# Mutating a nanobody against a Macrococcus phosphatase-domain protein

The target is a protein phosphatase 2C domain-containing protein from Macrococcus.

Target sequence: MITSVLAQGVGIMNEDAVVMNEAANIYGVIDGVTSLKGILIDNITPGKRAADAVKASFEQVDNSITLNNATELANASIQTEMEALNIAINHPKDRFQCCHAVVKLHDNIADYTSSADCVIYTITKDNKVNQIVPDYSKKNESDRVRYWQDKYPGVYESDILPEEMIEAIDNAKSTANIPGGYSVMNGDVNFNQSYNRGQFDITNLSHILMTTDGFFDIERLGFEKFVQKFIHDGLDAMLDYMITKELEDIEKIHYPRVKLHDDKAAVLITF

Starting nanobody, numbered sequentially rather than by an antibody scheme: QVQLQESGGGLVQAGGSLRLSCAASGNILGTDFIGWYRQAPGKEREFVAAITSGDRAYYADSVKGRFTISRDNAKNTVYLQMNSLKPEDTAVYYCASLQLGYWGQGTQVTVSS

A model of the two together, with the target as the first chain:
């Protein structure tokens, strides 16, 4: 049984997506990268365009494709979209971008691919939780928010960013898909050498859970208890839990973060 | 620029009821997450209730079963019905548009024992 949840955060549109391809047994989540400039192209954000292109690509393949090839096809679909829209690319940040976590089920094996901050958990029949791809992205976000707010009070509520902060963001984004950098689906062929990939045995698993970073351990329960709560409560109740806890932390003091509510996506496979 | 105006506060005996109103100067109540927060003297501001554009309501544990948030889009107004009031509910109540970051001026609620 496969369930999913998808919810928009405080942004102008939902840049998260879910992949549901029963014919190819490919399932997962996509996290479109939010643009700082708020630019719309035919009334759609770059992040949503990337997420929608990748979703469509994963959902159009049949069972004969390998997941690695499906992932690289999905990345290429972003390049095709940018070319069709005549997007000028002078810096990696100009590209449409998204992150992903997907699995392909076959026999007693799950193949996986992922990028950046989307997460894959497995849960055994005896209720043990394992992180297939560890995720520190939300803690790193909290550390960055704390650093910049300390240095420039009120910066996240300002329309104007300090030059030092702009330079730091540009330098970080220049490392997309290069050694020592981060992996992101952005249409660049360099992605094909940078994404996470592998496989795991599903014989002893009760569940696979994939989430975007809109689901995070806001109460610091520990990832085992946090994931077990997903399994016990179900996706809809976990969505309500996250939103309520975020509303209770409106000043973002308990868990420093950029947005009050980020877009949220999860896929839960129950064996 | 949008302005939010709270009304309906006042003095009430414990066990009583009040209904707060939040009127908006623009058509923002169809946006996501309109909410009520409260602040008692010497305490941090705390979440009370919120309602989405799809009429899904969220409540703090301390008010569940006693308070009800609702919306009337025709009047561009969000309501907080507060029943079974306790002295601990004494605070200034603020209406907020969480997506847009706008806050009202607040309305005082005082619950006498």
């Amino acid at each position: 049984m496969i369930t999913s949840v998808l919810a928009q955060g405080v942004g102008i549109m939902n840049e998260d997506a879910v992949v549901m391809n029963e014919a190819a047994n490919i399932y997962g989540v996509i996290d479109g990268v939010t643009s700082l400039k708020g630019i719309l192209i035919d009334n759609i954000t770059p992040g949503k365009r990337a997420a929608d292109a990748v979703k469509a690509s994963f959902e159009q393949v049949d069972n004969s494709i390998t997941l690695n090839n499906a992932t690289e096809l999905a990345n290429a679909s972003i390049q095709t979209e940018m070319e069709a829209l005549n997007i000028a690319i002078n810096h990696p940040k100009d590209r449409f971008q998204c992150c992903h976590a997907v699995v392909k089920l076959h026999d007693n094996i799950a193949d996986y691919t992922s990028s950046a901050d989307c997460v894959i958990y497995t849960i055994t029949k005896d209720n043990k939780v394992n992180q297939i791809v560890p995720d520190y992205s939300k803690k790193n976000e909290s550390d960055r928010v704390r650093y910049w707010q300390d240095k420039y009070p009120g910066v996240y509520e300002s329309d104007i960013l300090p030059e030092e902060m702009i330079e730091a963001i540009d330098n970080a984004k220049s490392t997309a898909n290069i050694p020592g950098g981060y992996s992101v689906m952005n249409g660049d062929v360099n992605f094909n050498q940078s994404y996470n990939r592998g496989q795991f045995d599903i014989t002893n698993l009760s569940h696979i859970l994939m989430t975007t970073d809109g689901f995070f351990d806001i109460e610091r329960l520990g990832f085992e208890k946090f994931v077990q709560k997903f399994i016990h409560d179900g996706l809809d109740a976990m969505l309500d839990y996250m939103i309520t806890k975020e509303l209770e932390d409106i000043e973002k003091i308990h868990y420093p973060r950029v947005k009050l509510h980020d877009d949220k996506a999860a896929v839960l496979i129950t064996f | 620029q949008v302005q939010l105006q709270e009304s309906g506060g006042g003095l009430v005996q414990a066990g009583g009821s009040l209904r707060l109103s939040c009127a908006a100067s623009g058509n923002i109540l169809g946006t996501d997450f309109i909410g009520w927060y409260r602040q008692a003297p010497g305490k941090e501001r705390e979440f009370v209730a919120a309602i989405t554009s799809g009429d899904r309501a969220y409540y703090a544990d301390s008010v569940k079963g006693r308070f009800t948030i609702s919306r009337d889009n025709a009047k561009n107004t969000v309501y907080l019905q507060m029943n079974s009031l306790k002295p601990e509910d004494t605070a200034v109540y603020y209406c907020a548009s969480l997506q847009l970051g706008y806050w009202g001026q607040g309305t005082q609620v005082t619950v006498s024992s």

All structures and binding changes here are computational predictions, not experimental observations.

## Tyr58→Trp

In complex with the target, the Tyr58→Trp mutant is predicted to have lower affinity than the starting nanobody. Tyr58, in the binder's CDR2, lies against a helical surface of the target formed by Asp240, Ile243 and Leu247. With tryptophan there, the model cannot place the binder reliably. The larger double ring may fit this surface poorly, and the starting design remains the running best.

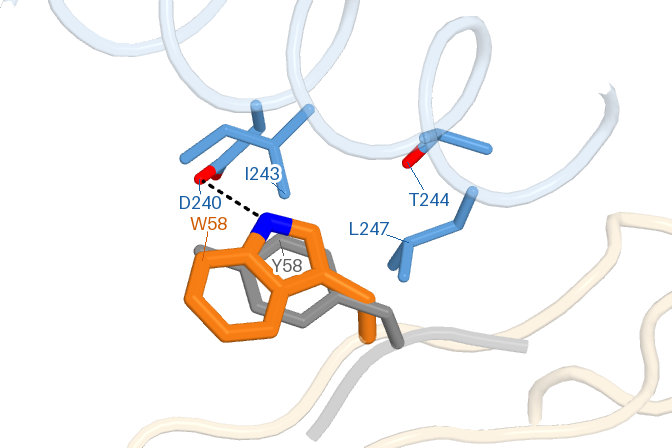
Tyr58→Trp beside Asp240, Ile243, Thr244 and Leu247, with the old side chain gray, the new one orange and target residues blue. Dashes in these pictures mark polar contacts in a single prediction; the text goes by what most predictions agree on, which may be fewer bonds.

## Phe33→Leu

For binding to the target, Phe33→Leu in CDR1 is predicted to be inconsequential. Phenylalanine rests against the target's Ile243 and His261, whereas leucine only grazes Leu247 and His261. The binder's Ala50 also loses touch with Leu247, and its Leu98 with Ile250 and Leu260. The contacts do not explain why these losses cost so little, but the aromatic ring seems dispensable. The mutation is not kept.

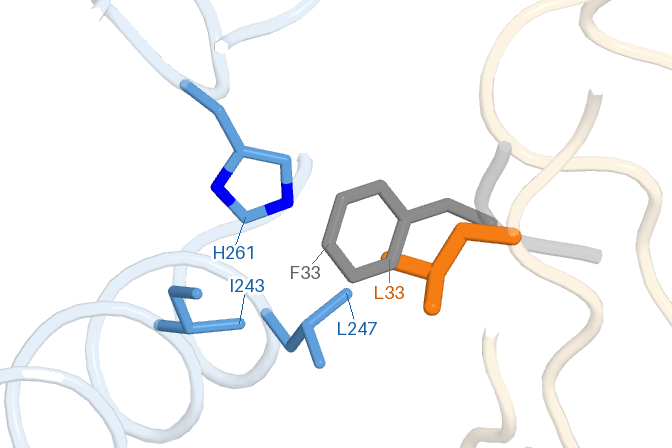
Phe33→Leu with the target's Ile243, Leu247 and His261.

## Asp32→Gly/Ala50→Tyr

According to the prediction, Asp32→Gly/Ala50→Tyr makes the binder worse at holding the target. Asp32 in CDR1 only brushes the target's Gln8, while Ala50 in CDR2 sits against Leu247. The mutant has no dependable binding pose. Tyrosine may crowd a space suited to a methyl group, or glycine may loosen CDR1; the pair cannot separate these possibilities. Both are dropped.

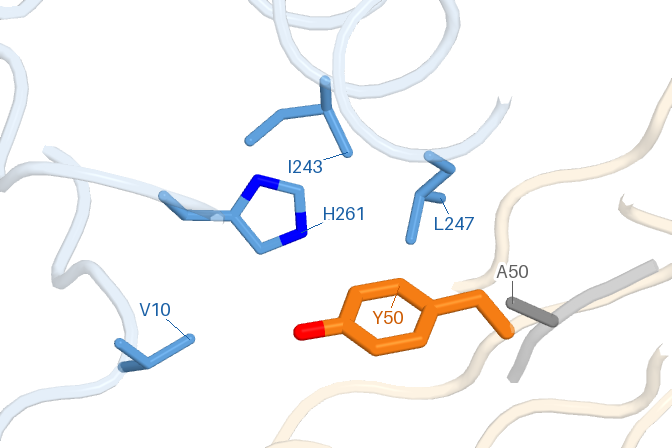
Ala50→Tyr with the target's Val10, Ile243, Leu247 and His261.

## Ile28→Ser/Gln99→Asn

With Ile28→Ser/Gln99→Asn, the modelled interaction is reinforced. Position 28 in CDR1 makes no lasting target contact with either side chain. In CDR3, Gln99 touches the target's Val10 and hydrogen-bonds to its backbone; the shorter asparagine keeps the contact but loses the bond.

These contacts do not account for the gain. Serine may suit a position outside the interface better than a hydrophobic isoleucine, but neither mutation can be credited alone. The pair is carried forward in the new running best.

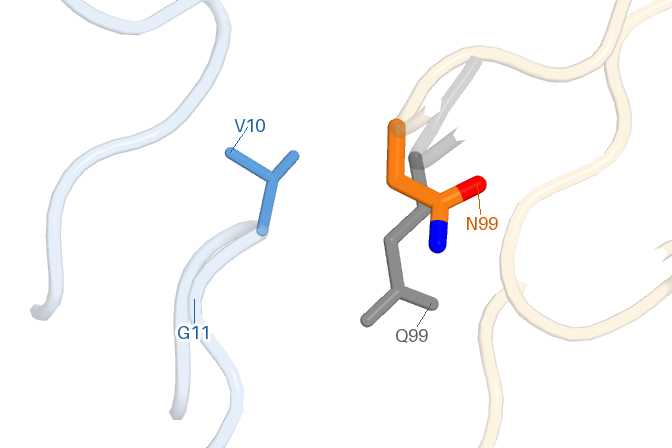
Gln99→Asn with the target's Val10 and Gly11.

## Phe33→Glu

As far as binding the target goes, Phe33→Glu is predicted to be beneficial. In the running best, the Phe33 ring now lies against the target's Gly9 and Val10. Glutamate gives up that packing and forms a hydrogen bond with His261, in a target loop.

A carboxylate is a good acceptor for a histidine ring's NH. Since leucine made little difference here, the gain plausibly comes from adding a polar partner rather than from simply removing the ring. Glu33 joins the running best.

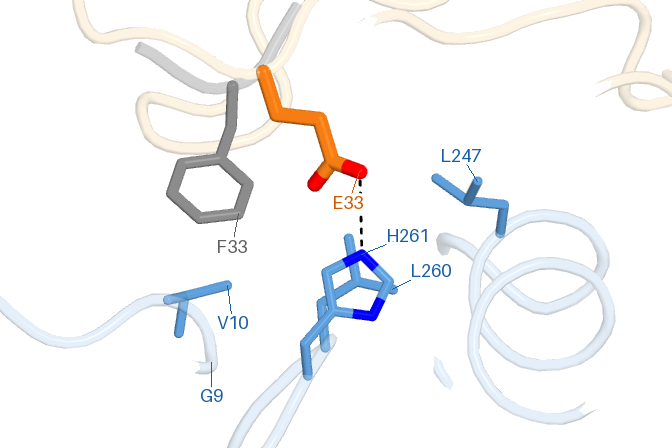
Phe33→Glu with the target's Gly9, Val10, Leu247, Leu260 and His261.

## Arg56→Lys/Tyr58→Ile

The Arg56→Lys/Tyr58→Ile mutant is predicted to have reduced affinity for the target. Lysine preserves the salt bridge from CDR2 position 56 to the target's Asp240. Isoleucine still meets Ile243 and Leu247, but touches Thr244 instead of Asp240. The binder's Asn99 also regains a Val10 contact that has lapsed in the running best.

A branched side chain may cover the helix less well than a flat ring, or lysine may hold the carboxylate less firmly than arginine. Neither mutation is retained.

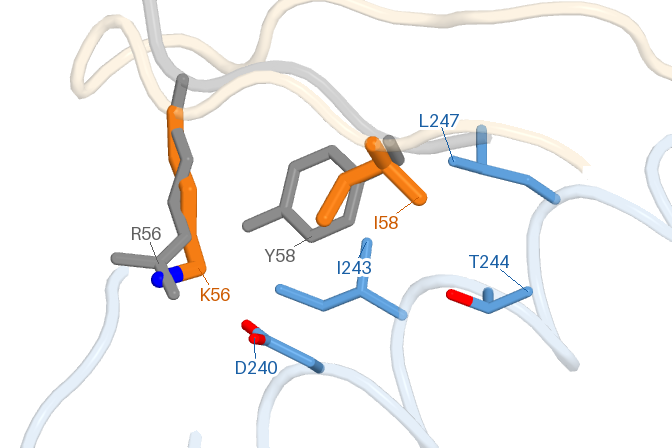
Arg56→Lys/Tyr58→Ile with the target's Asp240, Ile243, Thr244 and Leu247.

## Tyr58→Trp in the Glu33 background

For binding to the target, Tyr58→Trp is predicted to be very harmful in this background. Tryptophan lies against the same target residues as tyrosine, Asp240, Ile243 and Leu247, and the binder's Asn99 again reaches Val10. Nothing in those contacts explains so large a loss. Touching the same neighbors need not mean fitting them equally well, and the extra bulk may be the problem. Tyr58 stays.

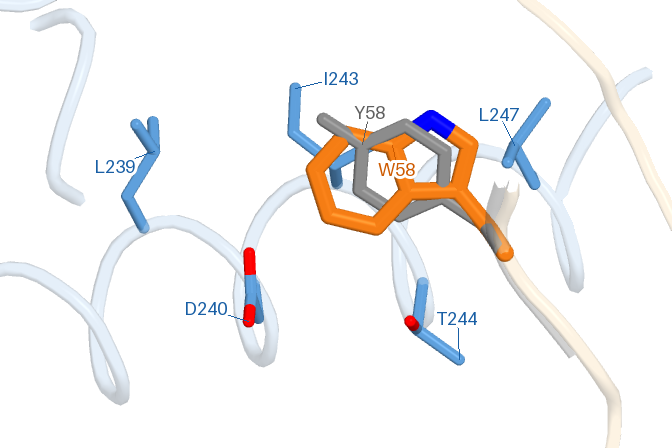
Tyr58→Trp with the target's Leu239, Asp240, Ile243, Thr244 and Leu247.

## Tyr58→Trp/Tyr59→Lys

The model suggests that Tyr58→Trp/Tyr59→Lys makes the binder worse at holding the target. Trp58 now hydrogen-bonds to the target's Asp240 while resting on Ile243 and Leu247. Next door in CDR2, lysine loses the faint contact that Tyr59 makes with Thr244, and in CDR3 Asn99 picks up Val10.

The new hydrogen bond is not enough to put the mutant ahead. Tryptophan is the likelier liability, given its record alone, although lysine may also contribute. The running best is unchanged.

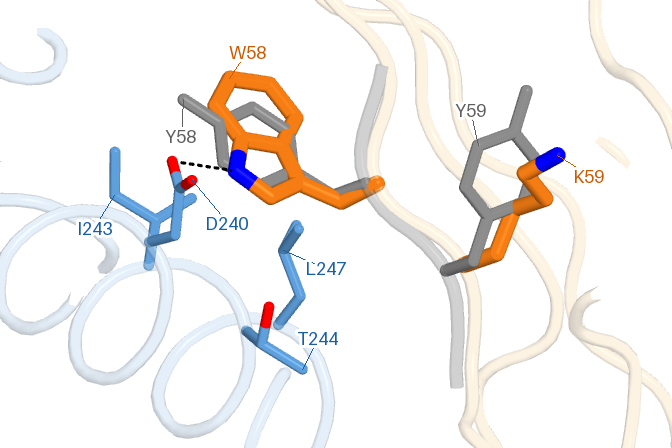
Tyr58→Trp/Tyr59→Lys with the target's Asp240, Ile243, Thr244 and Leu247.

## Arg56→Glu/Leu98→Tyr

With Arg56→Glu/Leu98→Tyr, the predicted interaction is severely undermined. In the running best, Arg56 pairs with the target's Asp240, and Leu98 in CDR3 nestles against the target's loop residues Ile250 and Leu260. No convincing pose emerges for the mutant.

Glutamate would put a negative charge opposite another, while tyrosine would bring a larger, partly polar ring into an aliphatic contact. Either could disrupt binding, and both are discarded.

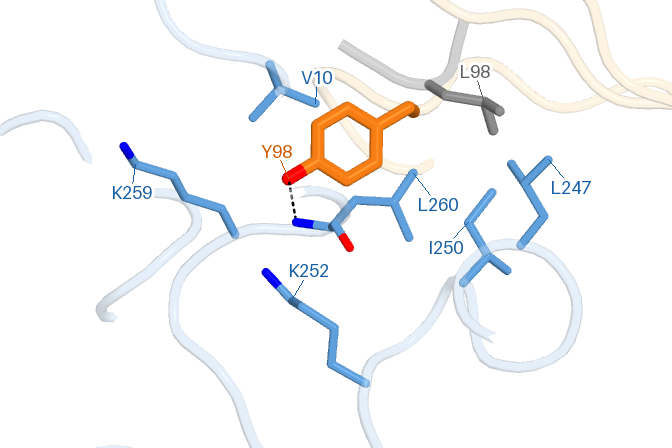
Leu98→Tyr with the target's Val10, Leu247, Ile250, Lys252, Lys259 and Leu260.

## Tyr59→Arg/Leu98→Glu

As far as predicted binding goes, Tyr59→Arg/Leu98→Glu is detrimental. Arginine loses the light touch of Tyr59 on the target's Thr244 and finds no stable partner. Glu98 still reaches Leu260 but no longer Ile250.

Holding a carboxylate against a hydrophobic side chain costs hydration without supplying a polar partner, which could explain the loss. A cost from Arg59 cannot be excluded, however. The running best keeps Tyr59 and Leu98.

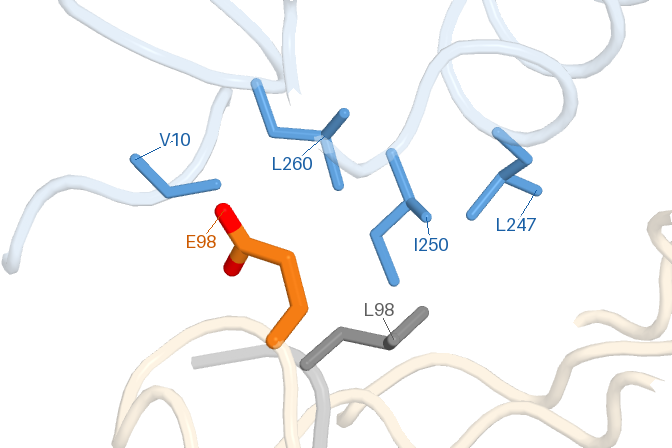
Leu98→Glu with the target's Val10, Leu247, Ile250 and Leu260.

## Glu33→Leu/Ala50→Pro

In complex with the target, the Glu33→Leu/Ala50→Pro mutant is predicted to lose a great deal of affinity. It replaces both the hydrogen-bond partner of the target's His261 and the small side chain against Leu247, and its position on the target is uncertain.

Leucine cannot make the glutamate's hydrogen bond. Proline lacks a backbone NH and may distort the strand at the start of CDR2. Their shares of the loss are unknown, and neither is kept.

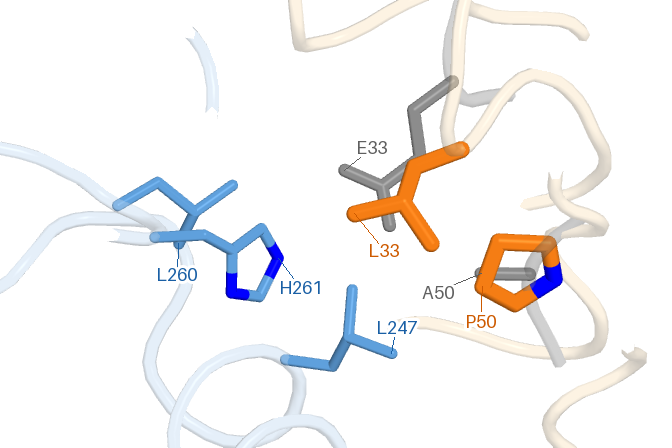
Glu33→Leu/Ala50→Pro with the target's Leu247, Leu260 and His261.

## Tyr58→Phe

For binding to the target, Tyr58→Phe is computed to make little difference. Phenylalanine covers the target's Asp240, Ile243 and Leu247 just as tyrosine does. Because this mutation removes only the hydroxyl, it suggests that the six-membered ring does the useful work. With no clear gain, the running best retains tyrosine.

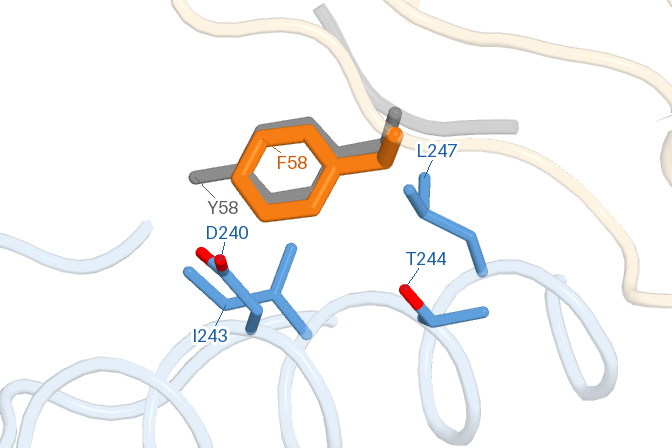
Tyr58→Phe with the target's Asp240, Ile243, Thr244 and Leu247.

## Ala50→Arg/Tyr58→Lys

According to the prediction, Ala50→Arg/Tyr58→Lys makes the binder much worse at holding the target. Both original residues touch the target's Leu247, and Tyr58 also covers Ile243 and Asp240. The model finds no trustworthy arrangement for the mutant.

Although acidic residues lie nearby, this patch is largely hydrophobic. Long, charged side chains probably suit it poorly, and arginine may also lack room. The pair is rejected.

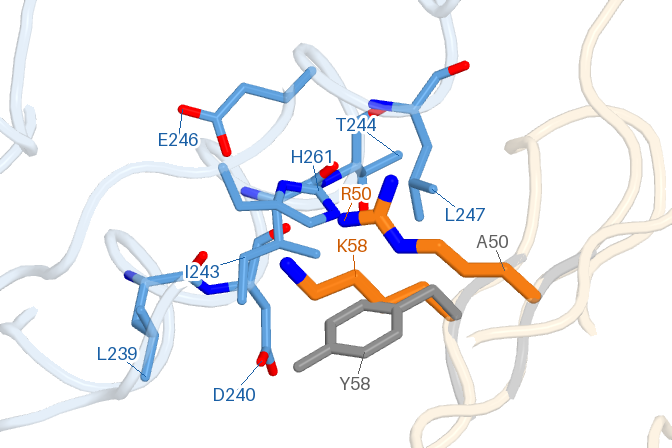
Ala50→Arg/Tyr58→Lys laid onto the earlier design's pose, with target residues including Asp240, Ile243, Glu246, Leu247 and His261.

## Gly30→Ser/Leu100→His

With Gly30→Ser/Leu100→His, the computed interaction is strengthened. Neither position 30 in CDR1 nor position 100 in CDR3 contacts the target consistently, before or after. Elsewhere, the binder's Leu98 loses its contact with Ile250.

The contacts therefore offer no explanation for the gain. Serine might restrain a flexible loop, and histidine might suit the solvent better than leucine, but both ideas are conjecture. Both mutations enter the running best.

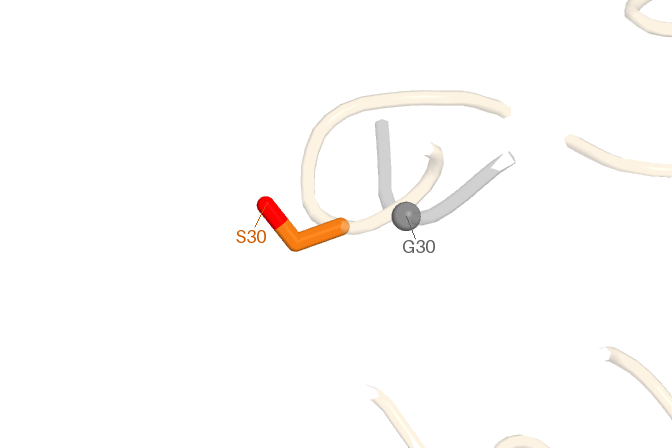
Gly30→Ser, with no target residue close enough to be drawn.

## Ala57→Thr/Gly101→Asn

As far as binding the target goes, Ala57→Thr/Gly101→Asn is expected to be beneficial. Position 57 lies between the binder's Arg56 and Tyr58 in CDR2, and position 101 is in CDR3. Neither the old nor the new residues engage the target steadily, so any effect is probably indirect. Threonine favors extended backbones and could support its neighbors, while replacing glycine could reduce loop motion. The two are carried forward together.

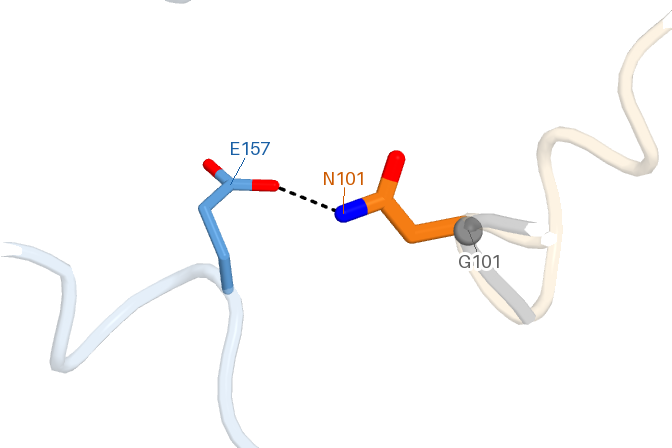
Gly101→Asn with the target's Glu157.

## Tyr58→Trp beside Thr57

In this background, the Tyr58→Trp mutant is predicted to have sharply reduced affinity. Tryptophan keeps tyrosine's contacts with the target's Asp240, Ile243 and Leu247, and adds a hydrogen bond to Asp240. From contacts alone it would look like an improvement. Its repeated losses instead suggest a mismatch of size or shape that the added bond does not repay. Tyr58 remains.

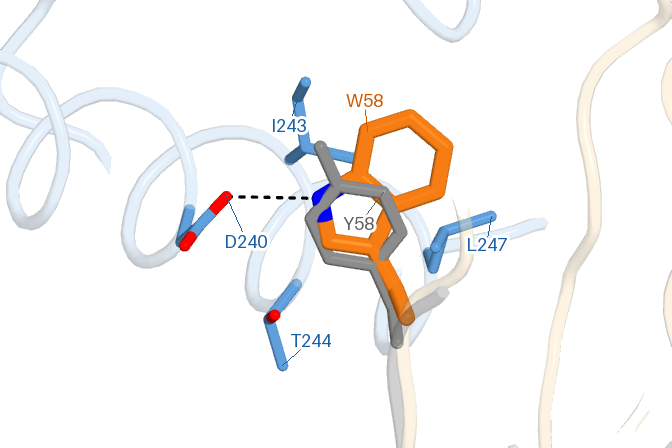
Tyr58→Trp with the target's Asp240, Ile243, Thr244 and Leu247.

## Arg56→Ala

For binding to the target, Arg56→Ala is predicted to be harmful. Alanine is short and uncharged, so the salt bridge to the target's Asp240 disappears and nothing replaces it. This mutant changes position 56 alone, giving the clearest evidence that the arginine contributes, most likely through that charge pair. Arg56 is retained.

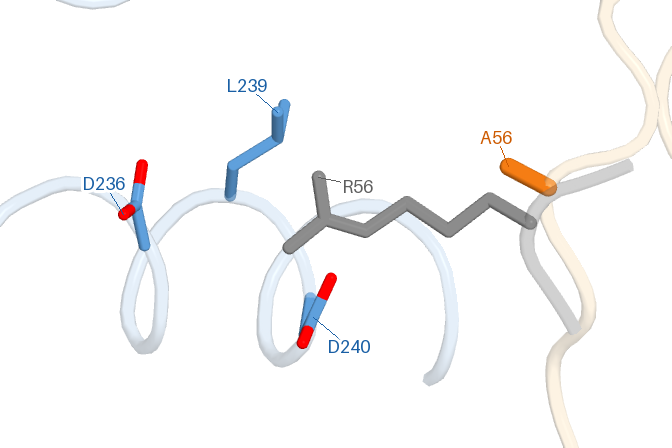
Arg56→Ala with the target's Asp236, Leu239 and Asp240.

## The final design

The overall best carries Ile28→Ser/Gly30→Ser/Phe33→Glu/Ala57→Thr/Gln99→Asn/Leu100→His/Gly101→Asn. It is predicted to bind far better than the starting nanobody, although confidence in its modelled interface is only moderate.

Final sequence: QVQLQESGGGLVQAGGSLRLSCAASGNSLSTDEIGWYRQAPGKEREFVAAITSGDRTYYADSVKGRFTISRDNAKNTVYLQMNSLKPEDTAVYYCASLNHNYWGQGTQVTVSS

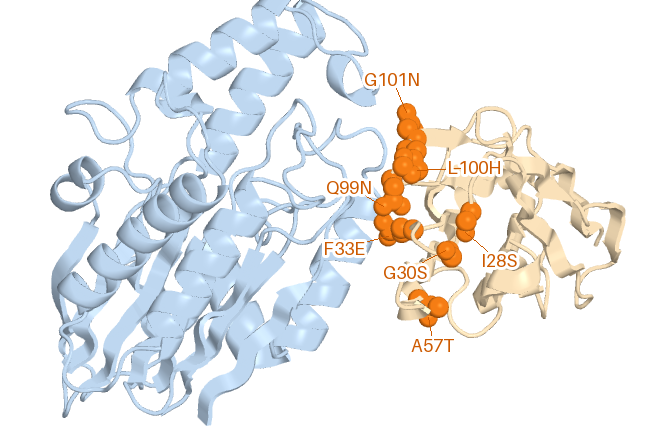
The final complex, with the target pale blue, the binder pale orange and side chains that differ from the start shown as orange spheres.

## What this target wants from a binder

The predictions favor a binder that covers the target's helical Ile243 and Leu247 and supplies polar partners for nearby Asp240 and His261. At binder position 58, they favor tyrosine or phenylalanine. Arginine at 56 pairs with Asp240, and glutamate at 33, the only mutation to give a gain by itself, hydrogen-bonds to His261. Small Ala50 against Leu247 and aliphatic Leu98 against Leu260 look worth keeping, though their replacements appear only in double mutants.

The binder's framework also contributes contacts that no mutant tests. Tyr37 hydrogen-bonds to the backbone of the target's Leu247 and touches Ile250, while Phe47 rests against Leu247 and Glu248. Away from the main contacts, the model favors polar residues at binder positions 28, 30, 57 and 99 to 101, with their individual roles unresolved.

The predictions argue most clearly against tryptophan at 58, even when it gains a hydrogen bond, and against stripping the arginine from 56. More tentatively, they disfavor an acid at 56, bulky residues or proline at 50, isoleucine or lysine at 58, a positive charge at 59, and tyrosine or glutamate at 98.